Biochemist: How does a small helical binder cover a site that mixes greasy side chains with charges of both signs? The target is a DUF4806 domain-containing protein from ants.

Its sequence is: MWQYTDALQELTTSINNFVANNNVNQVQEETLFLQMFDFPARTEEDLARVEKYLNLEKNFNIAMNELSKIGGNSIYNFIQRALQLLITNDLAATYSWLGRRAKKTFNKLKVADLIIGFTKKSIPNSTNKDCEEAIKKWLRRAKERSNNNKNQVENNNNN

The starting minibinder is: NDDDEKKKKQKKYMKAIRKAFEETKKDYEKYAKNPGKKKYIRNLLIEFRKILYRIARRLEGKVKELANKYIDKLIDMVMALSQ

Here is the predicted structure of the unmutated complex.
């Protein structure tokens, strides 16, 4: 019957364990930003929470340092891996770099600044323009990526 | 009648969420200005927020709205500790 009923049981168990348990030391210092939010962001509300956090310079620098540990060997590879960690394909499909054609504007987000800053630290010869073009490319393909995932699931179920 | 049972369960879980938040808030008020306890209280806020995120993702209606309200409050509390 119910993913809803199962979720309520999980909530009750998790809250009871939290109230009874002293395991607050499970938070890893080197991933505070990544543990702070439920990544990848699935909704505008999820993303707005991240944006609010990143508006403070200290928090932005914490996030930058944590993301700098993501490996990669090209500008597009770094940006693809970071964006896939941070936002879902469905949410990304509602954005474009400039916000044309009734889409929301990605270049106004602190997440965009974070990705560019991290990439330039990791690849010193990269430019803002290089990073922006990579983000544009990734955003343009978000709907296609979402549709490809649906097709793979449907093919597996039809086996 | 099945609707009545569903509403009773939701009310029970909302009460549990409110109680856990009030206990967390008491600890926050007790420890937030204590330099030796800032890491403890920050970690407590983050762990409760993780639970609420898991639940907000899977729940609907008023329980989801309550979980999201408290997520926002917990994030604000963590940000206040950073100042």
């Amino acid at each position: 019957m119910w993913q809803y009923t199962d979720a309520l049981q999980e909530l009750t168990t998790s809250i009871n364990n939290f109230v009874a348990n002293n395991n607050v030391n499970q938070v890893q210092e080197e991933t505070l930003f990544l543990q702070m939010f439920d990544f990848p962001a699935r909704t505008e509300e999820d993303l707005a929470r991240v944006e609010k956090y990143l508006n403070l310079e200290k928090n932005f620098n914490i996030a930058m340092n944590e993301l700098s540990k993501i490996g990669g060997n090209s500008i597009y590879n770094f940006i693809q891996r970071a964006l896939q960690l941070l936002i879902t394909n469905d949410l990304a499909a509602t954005y474009s770099w400039l916000g044309r054609r009734a889409k929301k504007t990605f270049n106004k987000l602190k997440v965009a600044d974070l990705i560019i800053g991290f990439t330039k630290k990791s690849i010193p010869n990269s430019t803002n323009k290089d990073c922006e073009e990579a983000i544009k490319k990734w955003l343009r393909r978000a709907k296609e990526r979402s549709n490809n995932n649906k097709n793979q699931v449907e093919n597996n179920n039809n086996n | 009648n099945d609707d009545d049972e569903k509403k009773k369960k939701q009310k029970k879980y909302m009460k549990a969420i409110r109680k856990a938040f009030e206990e967390t808030k008491k600890d926050y008020e007790k420890y937030a200005k204590n330099p030796g306890k800032k890491k403890y209280i920050r970690n407590l806020l983050i762990e409760f927020r993780k639970i609420l995120y898991r639940i907000a993702r899977r729940l609907e209606g008023k329980v989801k709205e309550l979980a999201n309200k408290y997520i926002d409050k917990l994030i604000d509390m963590v940000m206040a500790l950073s100042q």

Structural biologist: It has to bury the greasy parts without stranding the charges. All structures and outcomes here are computed, with each replacement's effect inferred from a predicted interface rather than measured. Each design is compared with the best so far, the template.

Biochemist: Does D to I at binder position 72 hurt or help?

Structural biologist: Neither, by prediction, so the template stays. The starting binder has no reliable pose, and the isoleucine finds no steady partner.

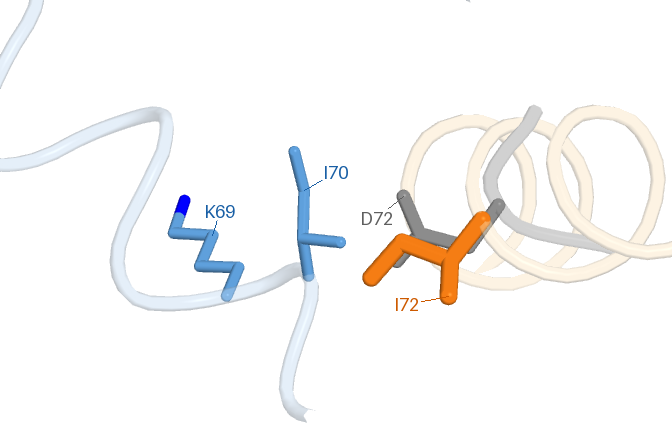
D to I at position 72 near target K69 and I70, with the old binder overlaid on the new pose (old side chain gray, new orange, target blue). Only one of the repeated predictions is pictured each time, with dashes for its possible hydrogen bonds; the description keeps to bonds found in a majority of the models.

Biochemist: Any benefit from K to L at position 50?

Structural biologist: None, it's a predicted liability. Neither version docks convincingly, so contacts can't explain it.

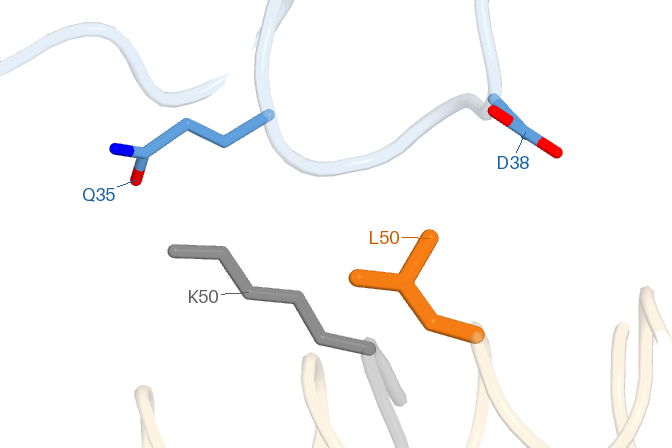
K to L at position 50, with target Q35 and D38.

Biochemist: Does R to K at position 49 favour binding or disfavour it?

Structural biologist: It strongly favours predicted binding, and this becomes the template. A defined pose appears, with the lysine against target M36, hydrogen bonding to its backbone. Both side chains are positive, so the slimmer lysine may simply fit better.

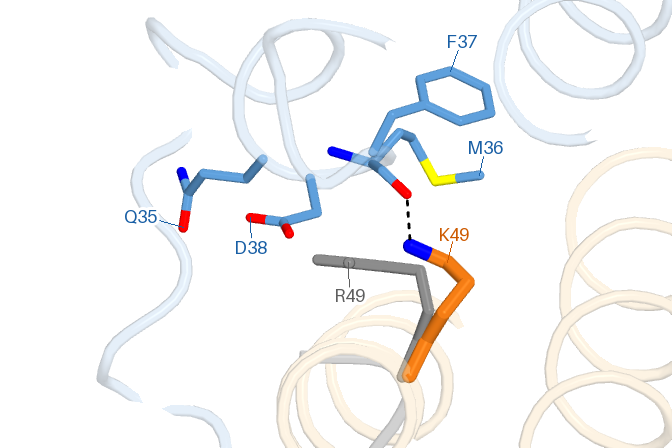
R to K at position 49, with target Q35 through D38.

Biochemist: Which way does binding move with K to R at position 50?

Structural biologist: Sharply downward, in the model. Arginine keeps the hydrogen bond to target Q35 but loses lysine's packing there, and binder E47 leaves target V27. The broader tip may fit poorly.

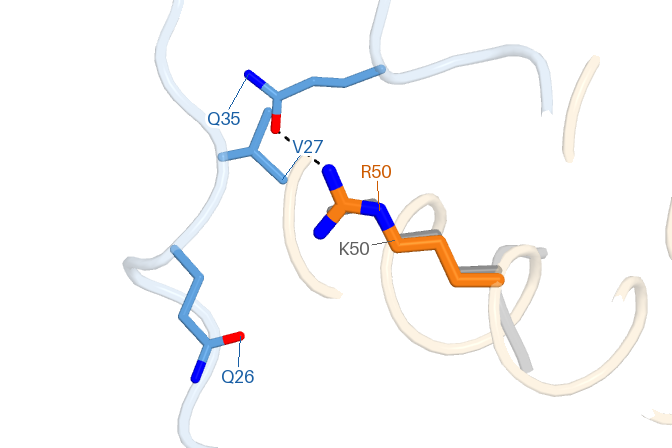
K to R at position 50, with target Q26, V27 and Q35.

Biochemist: Does Y to R at position 13 help or hurt?

Structural biologist: It's predicted to hurt. This first-helix tyrosine covers target L8, L11 and T12, whereas arginine reaches only L8. A ring probably suits those leucines better than a charge.

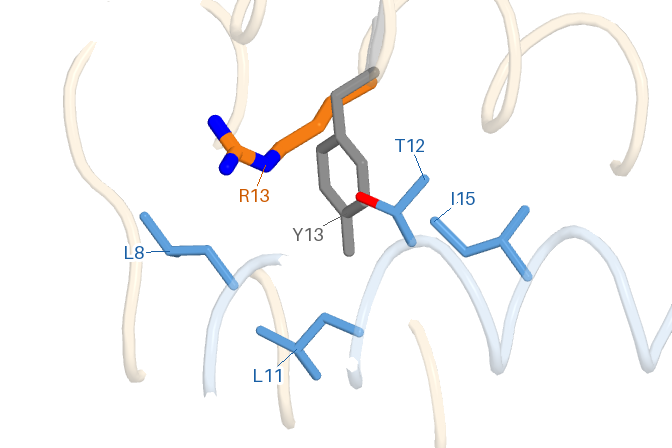
Y to R at position 13, with target L8, L11, T12 and I15.

Biochemist: Is anything gained from N to K at position 68?

Structural biologist: No, the expected cost is large. The third-helix asparagine hydrogen bonds with target R49, and with lysine the pose becomes uncertain, perhaps because the positive charges repel.

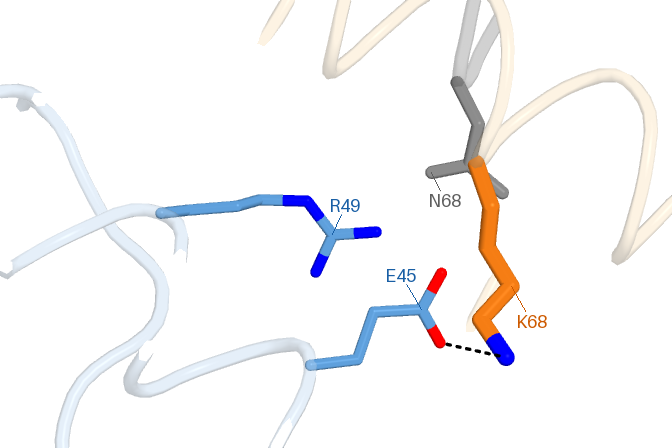
N to K at position 68, with target E45 and R49.

Biochemist: Is Y to K at position 40 favourable?

Structural biologist: The prediction strongly disfavours it. The second-helix tyrosine rests on target V24, while lysine makes no lasting contact, presumably leaving that valine less covered.

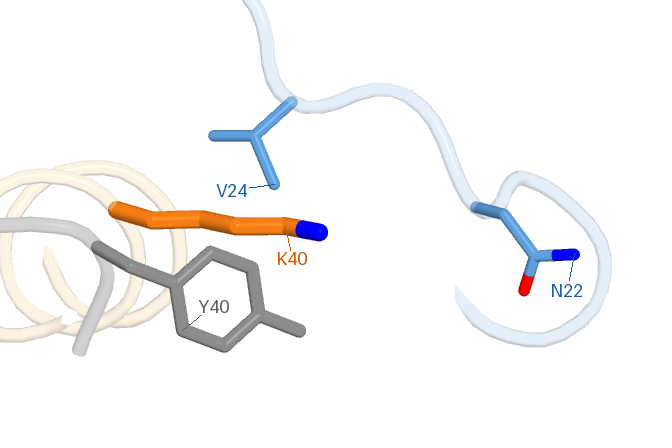
Y to K at position 40, with target N22 and V24.

Biochemist: What direction does binding take with E to Q at position 47?

Structural biologist: Steeply downward, as modelled. Glutamate lies against target F18 and V27; glutamine keeps only F18. The binder shifts, and its R42 loses a salt bridge to target E29, so the charge may help position the second helix.

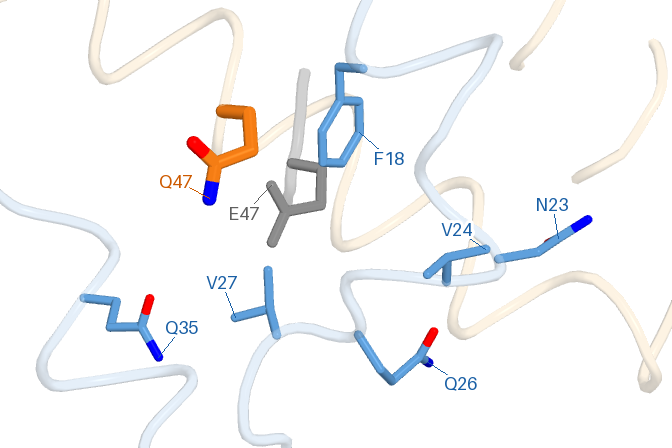
E to Q at position 47, with target F18, V24 and V27.

Biochemist: Does K to H at position 39 hurt or help?

Structural biologist: It hurts predicted binding badly. Lysine only grazes target E29, and histidine grazes V27 and E29, which explains little. The cost may be indirect, since binder I46 and E47 lose packing on target M36 and V27, respectively.

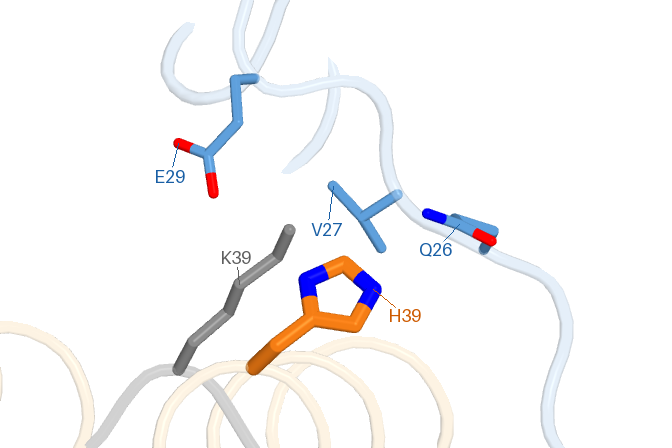
K to H at position 39, with target Q26, V27 and E29.

Biochemist: Any advantage in R to H at position 58?

Structural biologist: None, it's a major liability in the model. Arginine touches target A7 and forms a salt bridge with E10. Histidine, shorter and mostly neutral, probably can't replace that pairing, and no dependable pose remains.

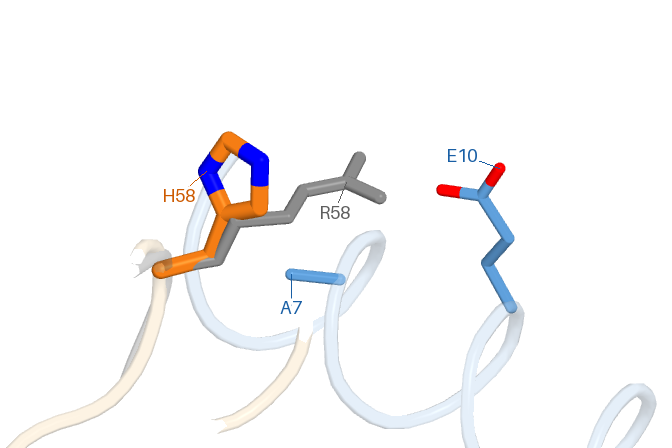
R to H at position 58, with target A7 and E10.

Biochemist: Does R to Q at position 57 favour binding?

Structural biologist: It's expected to disfavour it heavily. Despite the like charge of target R42 nearby, arginine pairs with target D38 and D46 and hydrogen bonds to the D38 backbone. Neutral glutamine leaves the docking unresolved, suggesting those acids anchor the binder.

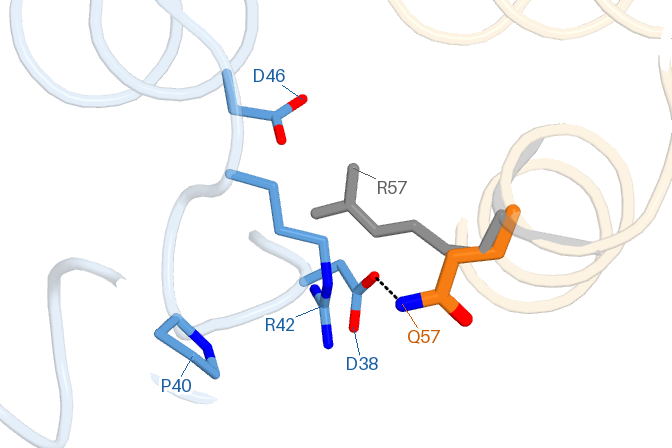
R to Q at position 57, with target D38, P40, R42 and D46.

Biochemist: Up or down for K to I at position 49?

Structural biologist: Down: computed binding deteriorates. Isoleucine only brushes target M36, and its side chain can't donate lysine's hydrogen bond to that backbone. The pose shifts, possibly for want of this tether.

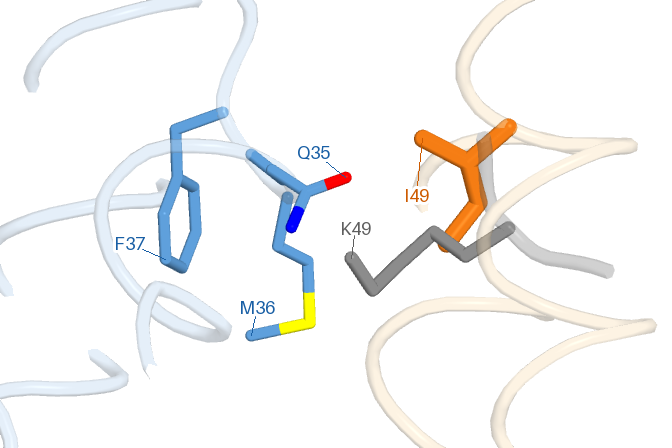
K to I at position 49, with target Q35, M36 and F37.

Biochemist: Is Y to L at position 13 a help or a hindrance?

Structural biologist: A predicted hindrance. Leucine keeps target L8 and adds A7, but gives up L11 and T12. Greasiness alone apparently can't replace tyrosine's reach.

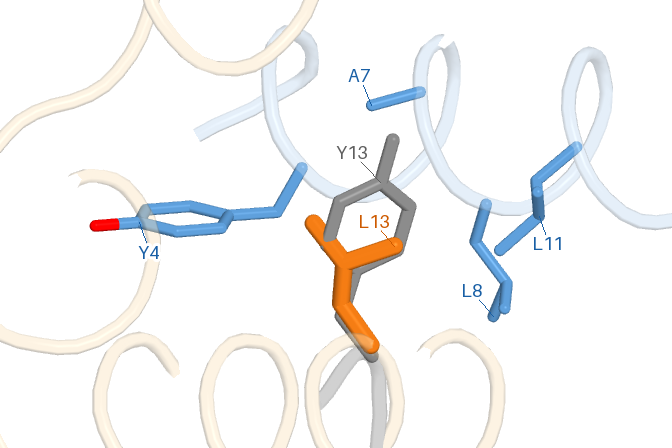
Y to L at position 13, with target Y4, A7, L8 and L11 and the old binder overlaid on the new pose.

Biochemist: Any benefit from I to L at position 75?

Structural biologist: Yes, a large predicted benefit, and this becomes the template, retaining binder K49. Both isomers pack from the third helix against target F37 and R49, but leucine trades target M36 for Y53. Branching farther from the backbone may suit that aromatic patch.

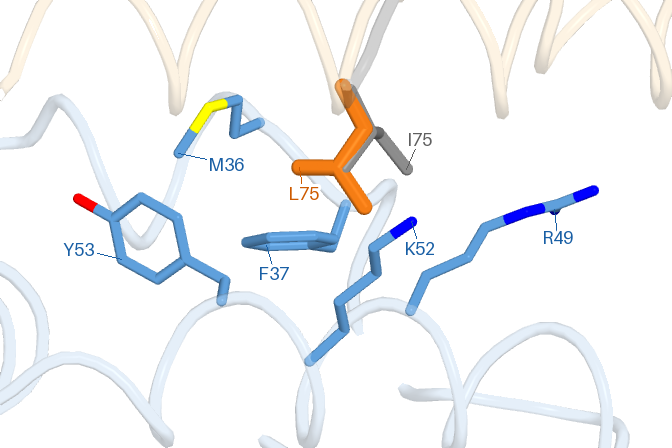
I to L at position 75, with target M36, F37, R49 and Y53.

Biochemist: Is Y to V at binder position 53 favoured or disfavoured?

Structural biologist: Strongly disfavoured, by prediction. Tyrosine spans target F37 and D38, while valine keeps only D38, probably being too short for both. A new salt bridge from binder K49 to target D38 doesn't compensate.

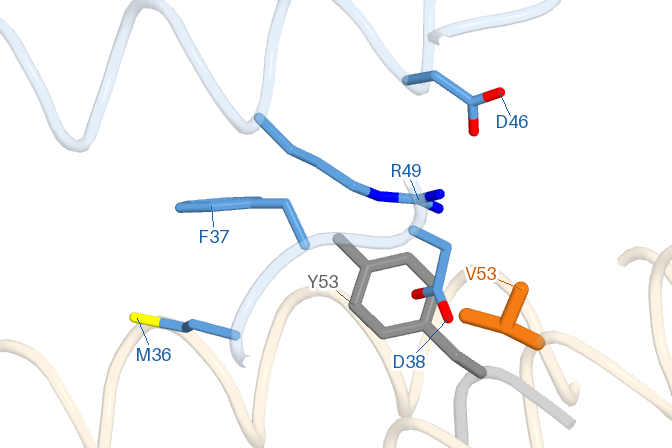
Y to V at position 53, with target M36, F37 and D38.

Biochemist: Where does K to V at position 49 take binding?

Structural biologist: Far downward, in the model. Valine loses the hydrogen bond to target M36 and scarcely reaches it, while binder L75 loses target Y53. This position seems to need a slender, long hydrogen bond donor.

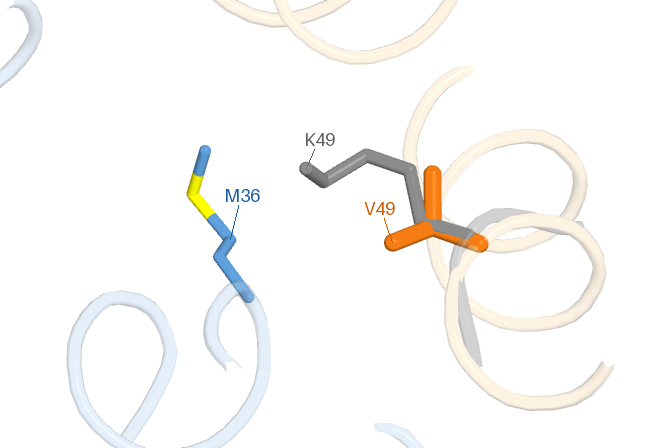
K to V at position 49, with target M36.

Biochemist: Does I to R at position 55 hurt or help?

Structural biologist: It hurts, as computed. Arginine keeps isoleucine's contact with target L11, adding a salt bridge to E10 and a hydrogen bond to S14. However, binder Y13 loses target L11, and binder E47 loses target V27. The new polar bonds may not repay those losses and the cost of dehydrating a charge.

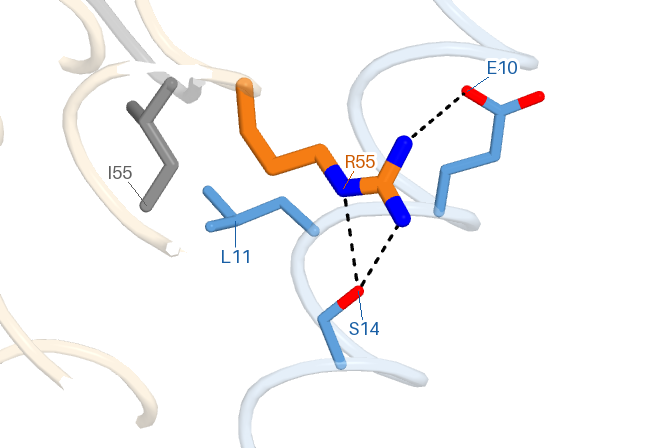
I to R at position 55, with target E10, L11 and S14.

Biochemist: Any gain from A to L at position 20?

Structural biologist: No predicted benefit and no real harm, so the template stays. Alanine skims target I15 and V19, whereas leucine settles against F18. Binder Y13 gains hydrogen bonds while binder E47 loses one, so the changes may cancel.

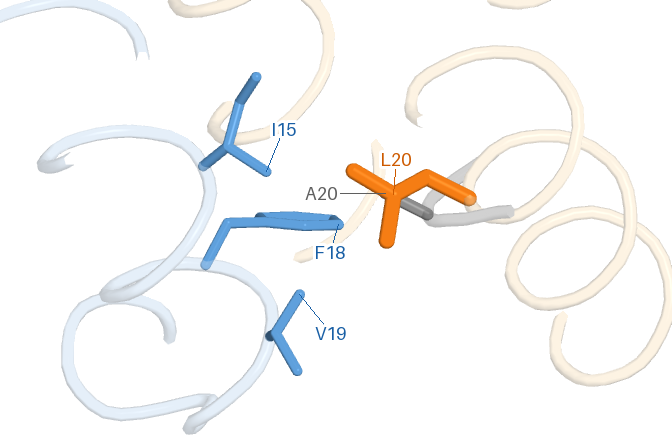
A to L at position 20, with target I15, F18 and V19.

Biochemist: Which design comes out best overall?

Structural biologist: The one combining R to K at position 49 with I to L at position 75. It has a confidently modelled interface and is predicted to bind far better than the start.

Its sequence is: NDDDEKKKKQKKYMKAIRKAFEETKKDYEKYAKNPGKKKYIRNLLIEFKKILYRIARRLEGKVKELANKYIDKLLDMVMALSQ

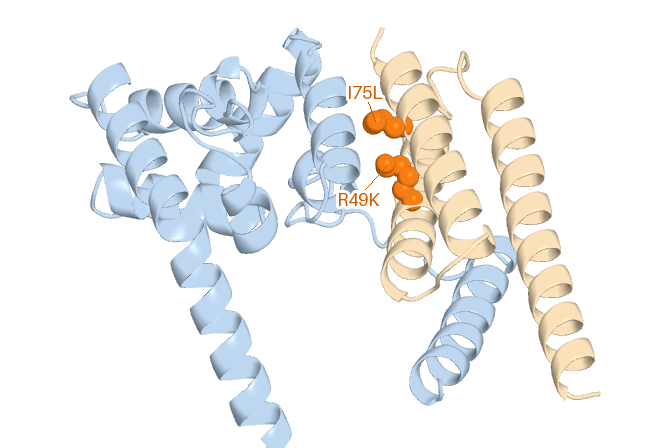
The final complex, with the target pale blue, the binder pale orange and the replaced side chains, K49 and L75, as orange spheres.

Biochemist: So what does this target want from a binder?

Structural biologist: The predictions favour a second helix that carries most of the interface with closely fitted polar side chains. That means lysines at 49 and 50 for target M36 and Q35, arginine at 57 for target D38 and D46, arginine at 58 for target E10, and glutamate at 47 beside target F18 and V27.

For packing, they favour tyrosine at 13 over the target's leucines, at 40 near its V24 and at 53 against its F37, plus isoleucine at 55 on its L11. On the third helix, they favour leucine at 75 against target F37 and Y53, and a neutral hydrogen bonding asparagine at 68 beside target R49.

They argue against replacing those rings, removing the charges at 39, 47, 57 or 58, adding positive charge at 55 or 68, and putting branched hydrophobic residues at 49 or 50. Avoid treating similar residues as interchangeable, too: the predictions clearly prefer lysine to arginine at 49 and 50, and leucine to isoleucine at 75.